# Reshaping a nanobody against an HPt domain-containing protein

The target was an HPt domain-containing protein: MIDWKRVEELRTEIGSDGFAEVADMFLEEAEVAVLALTNATRADEVEAQLHSLKGSALNLGLTDLAGICQAGERLAAAGSSIDPTGIATIYQASRARLLAGIATGSAA

The starting binder was a 113-residue nanobody, numbered sequentially rather than by an antibody scheme: DVQLVESGGGLVQPGGSLRLSCAASESIFRFNTMAWYRQGPGEQRELVAVIFLSGRAHYADSVKGRFTISRDNAKNMVYLLMSNLRPEDTAVYYCNRFMGEPWGQGTQVTVSS

Predicted structure:
């Protein structure tokens, strides 16, 4: 699920000309965090990467991703295991939907 | 319990330079995209520059080519080097995580002609 109102708030904050570039920068950071999660072995690293990924997700309106990251952040803080594969799956689905929506919102 | 401290502002002539600094708590800074904003008298706060963990930066069109944002991850610091300052750059400057809250007190930059 994408919070398109939040996407519009981001677009307004950045300006129409810079929005796609900034969205790409957030997606790049999110992808780095997802990859780091699949390789992470330390709980403090997992918690930090989930915090970063949640931040990027909230900025882009990726509410499903932000929610699973927040739940995972709490689990990591408690010393519990998290599901990196589930997070990566939601990230890829969210990324695809966001990019499709941005492309549709661009001029024909 | 101070989370954000902006400094380095002052009075400068048009064409001058200033370097702003932001000390952020680890909880605000660590693994977050950071930004500088500014608010002129009677205006809404506007984005000036964004610095990502990768080191990639985005600038508002009004400051592109004149301002440089940077970060020091070891010290939890964000910087804004402002060059070729113009009267329209006069504002209180704030740093924060991108689109975050709460705000610090900011640092006043005044460019007088």
């Amino acid at each position: 699920m994408i919070d398109w109102k939040r996407v519009e708030e981001l677009r307004t904050e950045i300006g129409s000309d810079g929005f796609a570039e900034v969205a790409d920068m957030f997606l790049e950071e999110a992808e780095v965090a997802v990859l780091a999660l699949t390789n992470a072995t330390r709980a403090d690293e997992v918690e930090a990467q989930l915090h970063s990924l949640k931040g990027s997700a909230l900025n882009l309106g990726l509410t499903d991703l932000a929610g699973i990251c927040q739940a995972g952040e709490r689990l990591a803080a408690a010393g519990s295991s998290i599901d990196p594969t589930g997070i990566a799956t939601i990230y890829q689905a969210s990324r695809a939907r966001l990019l499709a929506g941005i492309a549709t919102g661009s001029a024909a | 319990d101070v989370q954000l401290v902006e400094s380095g502002g002052g009075l400068v002539q048009p064409g001058g330079s200033l370097r702003l600094s932001c000390a952020a708590s680890e909880s605000i800074f660590r693994f977050n995209t950071m930004a500088w904003y500014r608010q002129g008298p009677g205006e809404q706060r506007e984005l000036v520059a964004v610095i990502f963990l990768s080191g990639r930066a985005h600038y508002a069109d009004s400051v592109k080519g004149r301002f440089t944002i940077s970060r020091d991850n070891a010290k939890n610091m964000v910087y804004l080097l402002m060059s070729n300052l113009r009267p329209e750059d006069t504002a209180v400057y704030y740093c924060n995580r991108f689109m975050g809250e709460p705000w610090g007190q900011g640092t006043q930059v005044t460019v007088s002609s």

The site was helical, with a hydrophobic patch around target I14, V22, M25 and F26 and several acidic residues, including E13, D24, E28 and E29. The nanobody met it with all three CDRs and some framework. All structures and effects described here were computed, not measured.

## 1. F52Y and H58M

The call for F52Y with H58M was a large drop in predicted binding. In CDR2, F52 had rested against target M25, F26 and E29, and H58 against target I14 and V22. The candidate could not be placed reliably on the target, so there were no new contacts to read, and neither swap could be blamed alone.

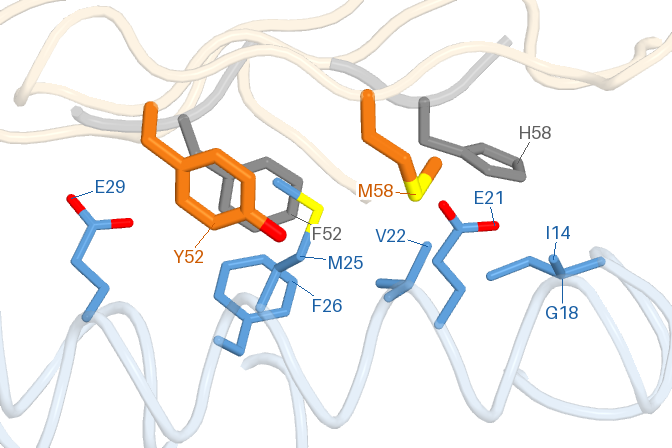
F52Y and H58M near target I14, V22, M25, F26 and E29, with old side chains gray, new ones orange and target residues blue. The close-ups each come from a single predicted structure, whose polar contacts are dashed; only those that persist from model to model count as bonds in the text.

## 2. R56S

In the model, R56S seemed not to matter for binding. This CDR2 arginine had formed salt bridges with target D24 and E28, whereas serine only grazed target M25. Binder T33 also lost its hydrogen bond to target E29. Binder H58, however, gained contact with target G18 and a hydrogen bond to E21, which may have compensated. The starting design remained the running best.

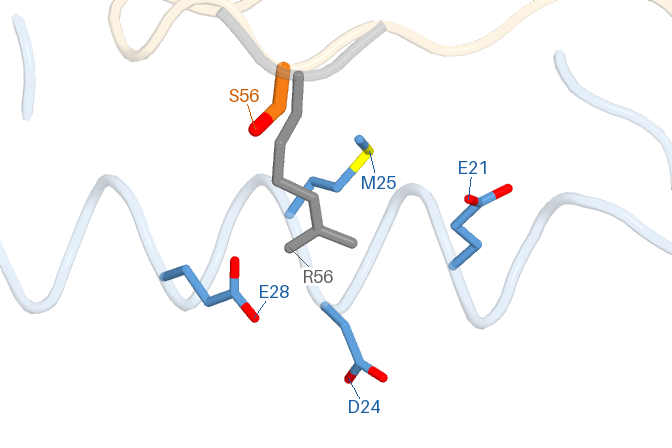
R56S beside target E21, D24, M25 and E28.

## 3. F52L

With the running best as the baseline, F52L lowered predicted affinity. Leucine still met target M25 and E29 but no longer F26, suggesting that the broad phenyl ring was needed to span the patch.

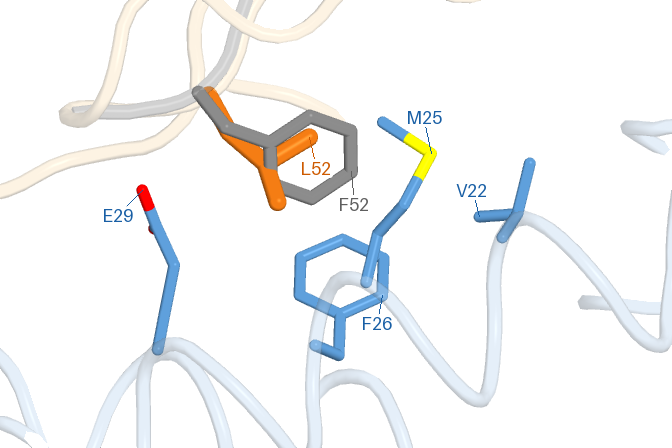
F52L facing target V22, M25, F26 and E29.

## 4. F31I and F52Y

When F31I and F52Y were introduced, modelled binding was greatly weakened. F31, in CDR1, had lain against target A48 and S52, with a backbone hydrogen bond to the latter. Again no trustworthy complex emerged. Both candidates carrying F52Y had fared badly, perhaps because the hydroxyl was hard to accommodate, but that swap was never isolated.

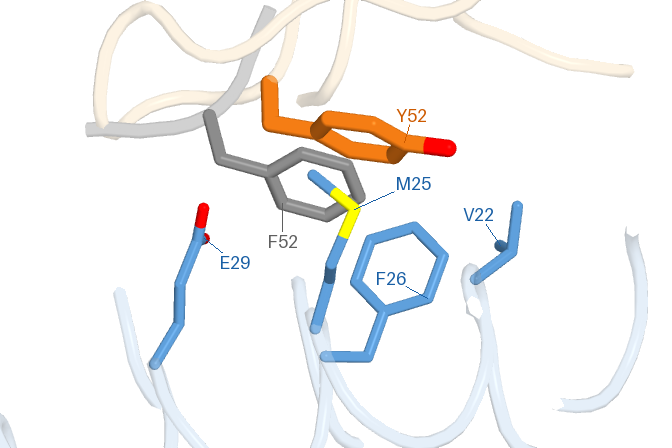
F52Y with target V22, M25, F26 and E29.

## 5. S54R

The S54R variant was predicted to be a stronger binder and became the running best. The CDR2 serine had only brushed target E29. Arginine made a backbone hydrogen bond to it and reached target V32, presumably using its long aliphatic stem. These gains apparently outweighed the loss of binder T33's hydrogen bond to target E29.

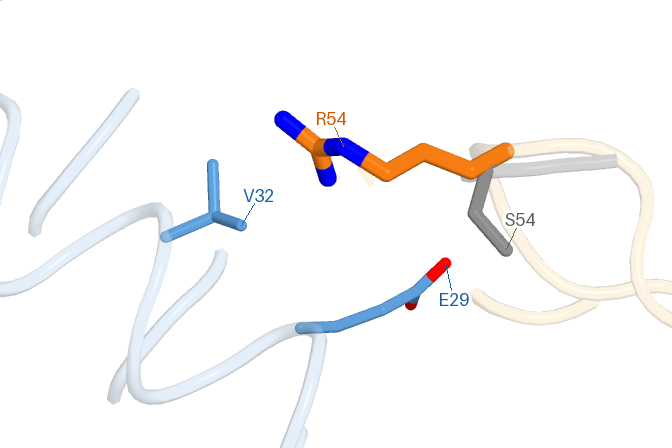
S54R next to target E29 and V32.

## 6. T33Y and L53F

For T33Y with L53F, the computed call was that binding went down. In CDR1, tyrosine kept threonine's contact with target F26, added target E29 and hydrogen-bonded to target S56. In CDR2, however, phenylalanine scarcely reached target E29, where leucine had provided packing and a backbone hydrogen bond. Either swap could have been responsible, and neither was kept.

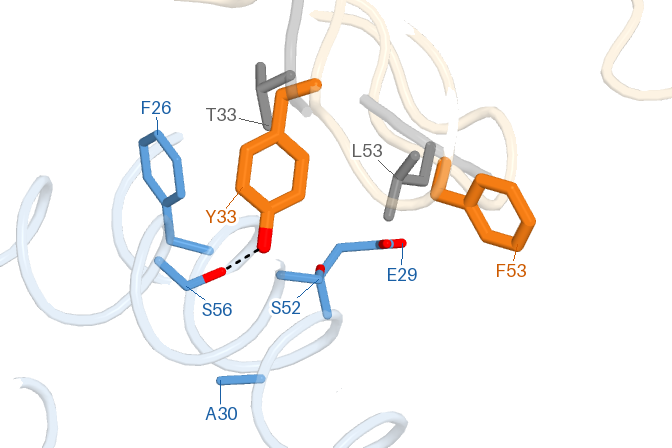
T33Y and L53F among target F26, E29, A30, S52 and S56.

## 7. L53P

L53P seemed to help predicted binding and was carried forward. Proline stayed against target E29 but gave up the backbone hydrogen bond, so the contacts did not explain the gain. Its ring may have held CDR2 in a shape suited to the site.

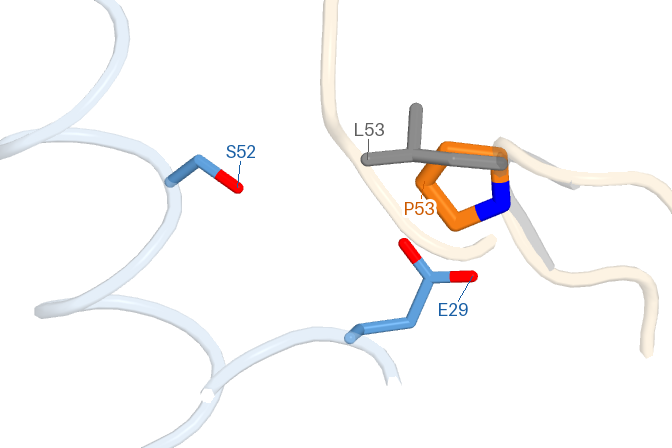
L53P near target E29 and S52.

## 8. T33P and F98L

Relative to the running best, T33P with F98L raised predicted affinity, and both were kept. P33 retained the contact with target F26. In CDR3, L98 held on to target I14 and F26 but let go of L10 and E13. Meanwhile the framework engaged: binder Y37 gained packing and a hydrogen bond with target E13, and binder L47 met target I14. The smaller leucine may have allowed a closer approach, though the credit could not be divided between the swaps.

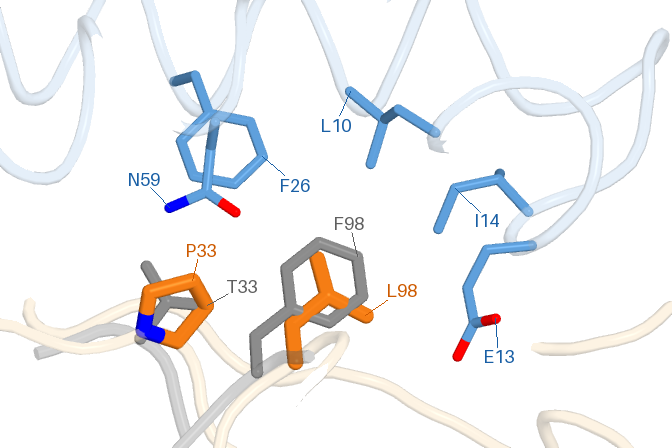
F98L and T33P with target L10, E13, I14, F26 and N59.

## 9. P33L

Introducing P33L weakened modelled binding severely. Proline had sat against target F26, but leucine found no stable contact. Although binder L98 picked up target L10, CDR2 lost P53's packing and R54's backbone hydrogen bond with target E29, as well as R56's salt bridge to target D24. Binder R97 also came near the like-charged target R6. Such scattered changes suggested that the nanobody had shifted on the site.

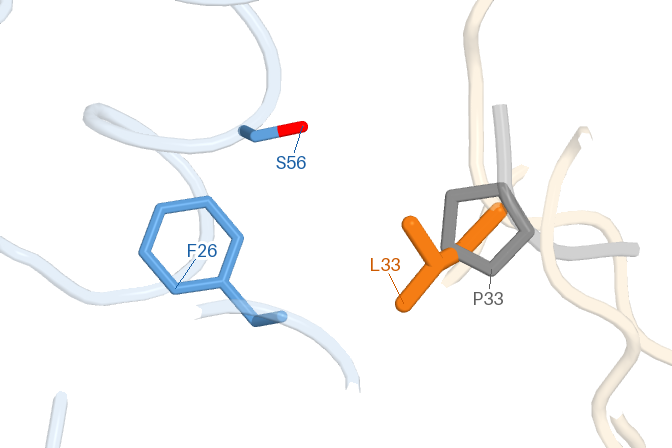
P33L beside target F26 and S56.

## 10. P53I

Set against the running best, the P53I variant was a weaker predicted binder. Isoleucine made only glancing contact with target E29, against which proline had nestled. This fitted the idea that loop shape mattered more here than hydrophobic bulk.

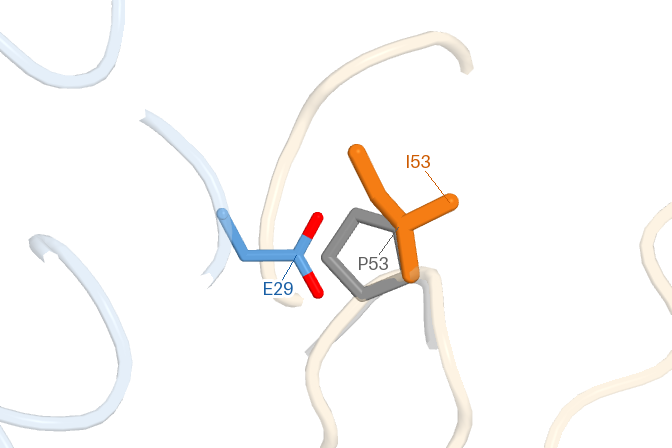
P53I next to target E29.

## 11. F31L

The call on F31L was lower predicted binding. In the running best, the phenyl ring covered target A48, H51 and S52, while leucine reached only S52. A wide, flat side chain apparently suited this stretch of helix better.

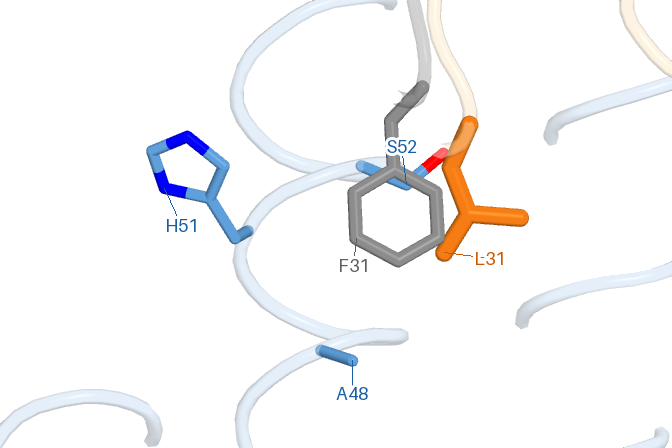
F31L facing target A48, H51 and S52.

## 12. R56W

R56W seemed to hurt computed binding badly. Tryptophan lay against target M25, E28 and E29, but the salt bridges to target D24 and E28 were gone. Serine had lost those too without a clear penalty, albeit in an earlier design, so the likelier trouble was a bulky, uncharged ring among carboxylates.

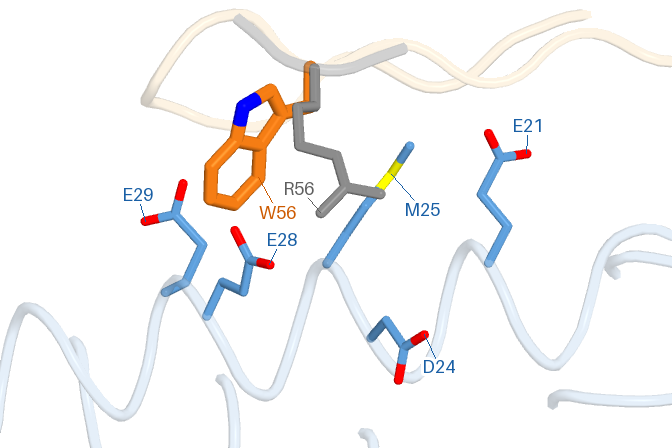
R56W among target E21, D24, M25, E28 and E29.

## 13. F52I

Taking the running best as the baseline, F52I sharply lowered predicted affinity. F52 by now touched target V22, M25, F26 and E29, and isoleucine kept all but V22. That was a small visible loss for so large a drop. As with leucine, an aliphatic side chain probably could not reproduce the fit of the ring.

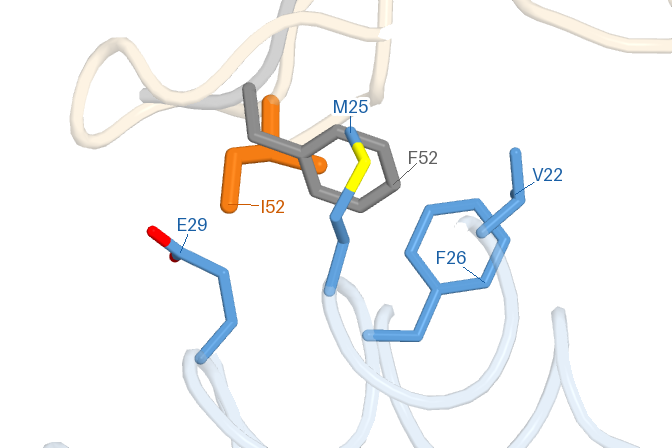
F52I with target V22, M25, F26 and E29.

## 14. R54N

When R54N went into the running best, predicted binding was weakened. Asparagine kept the packing and backbone hydrogen bond with target E29 and added further hydrogen bonding to it. It lost target V32, however, and the salt bridge that arginine had by then formed with target E28. Reach and positive charge appeared to be worth more.

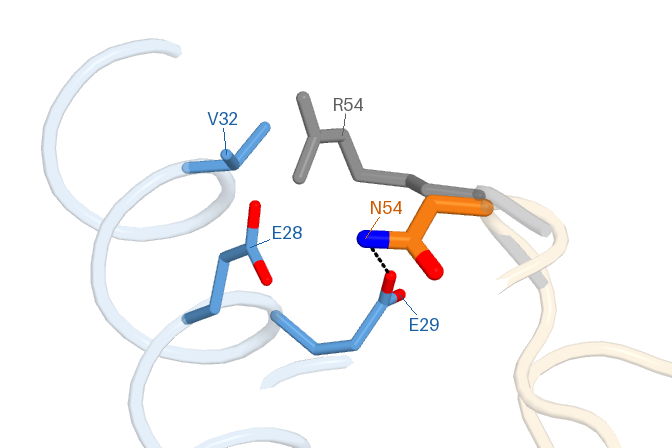
R54N near target E28, E29 and V32.

## 15. A57Y

The A57Y variant was modelled as a roughly equivalent binder and was not adopted. At this CDR2 position, alanine and tyrosine both merely skimmed target M25, so the ring added little. Binder H58 lost its contact with target G18 and its hydrogen bond to E21, at no evident cost.

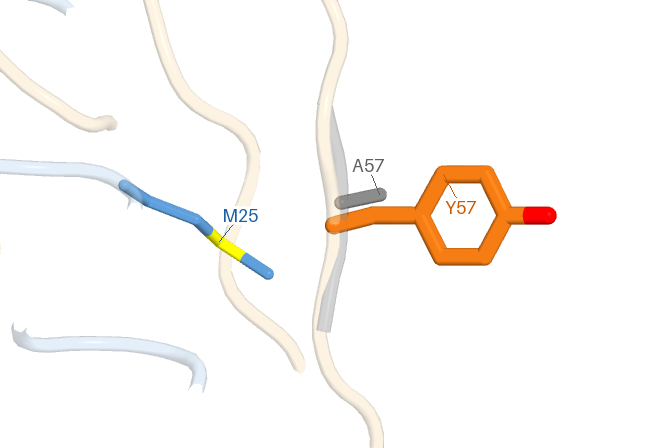
A57Y beside target M25.

## 16. L98P

For L98P, the call was that predicted binding stayed about flat. Proline kept target F26 and lost I14, while neighboring binder M99 gained a backbone hydrogen bond to target E13, possibly an even trade. Leucine stayed.

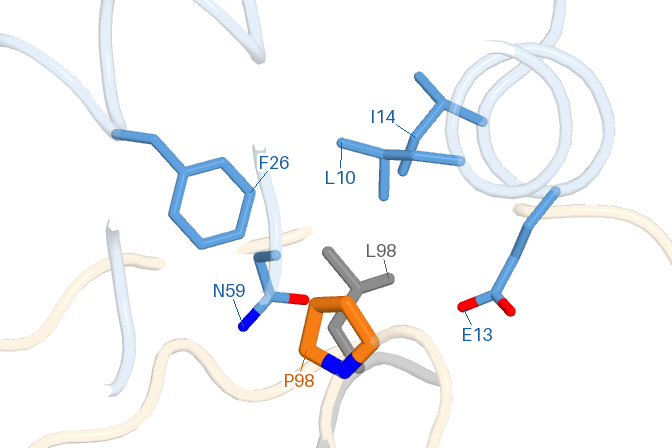
L98P with target L10, E13, I14, F26 and N59.

## The overall best design

The best design carried T33P, L53P, S54R and F98L and was predicted, with a confidently modelled interface, to bind far better than the start: DVQLVESGGGLVQPGGSLRLSCAASESIFRFNPMAWYRQGPGEQRELVAVIFPRGRAHYADSVKGRFTISRDNAKNMVYLLMSNLRPEDTAVYYCNRLMGEPWGQGTQVTVSS

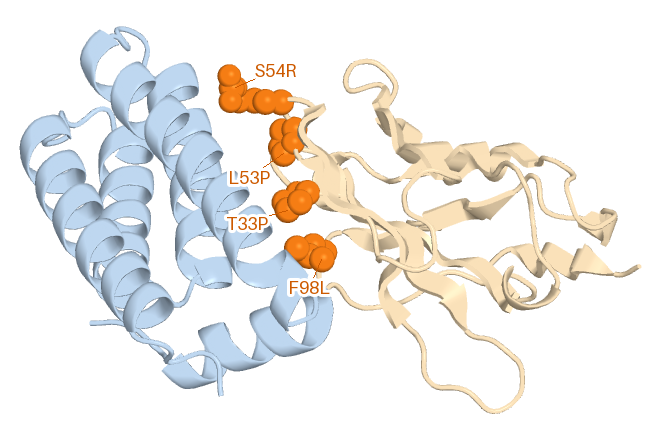
The final complex, with the target pale blue, the binder pale orange and side chains that differ from the start as orange spheres.

## What the target wanted

The predictions favored phenylalanine at binder 52, across target V22, M25, F26 and E29, and at binder 31, over target A48, H51 and S52. Along the acidic edge they favored arginine at binder 54, reaching target E28 and V32. Arginine at binder 56 paired with target D24 and E28, although serine was tolerated in the starting design.

They also favored proline at binder 53 and, as a pair, proline at 33 with leucine at 98. That pair met target F26 while framework Y37 and L47 engaged target E13 and I14. Binder H58, around target E21 and V22, and binder M99, along target R6 to E13, completed the interface, though neither was varied alone.

The changes to avoid on the binder were aliphatic replacements for either phenylalanine, probably tyrosine at 52, larger hydrophobic residues at 33 or 53, a short neutral side chain at 54 and tryptophan at 56.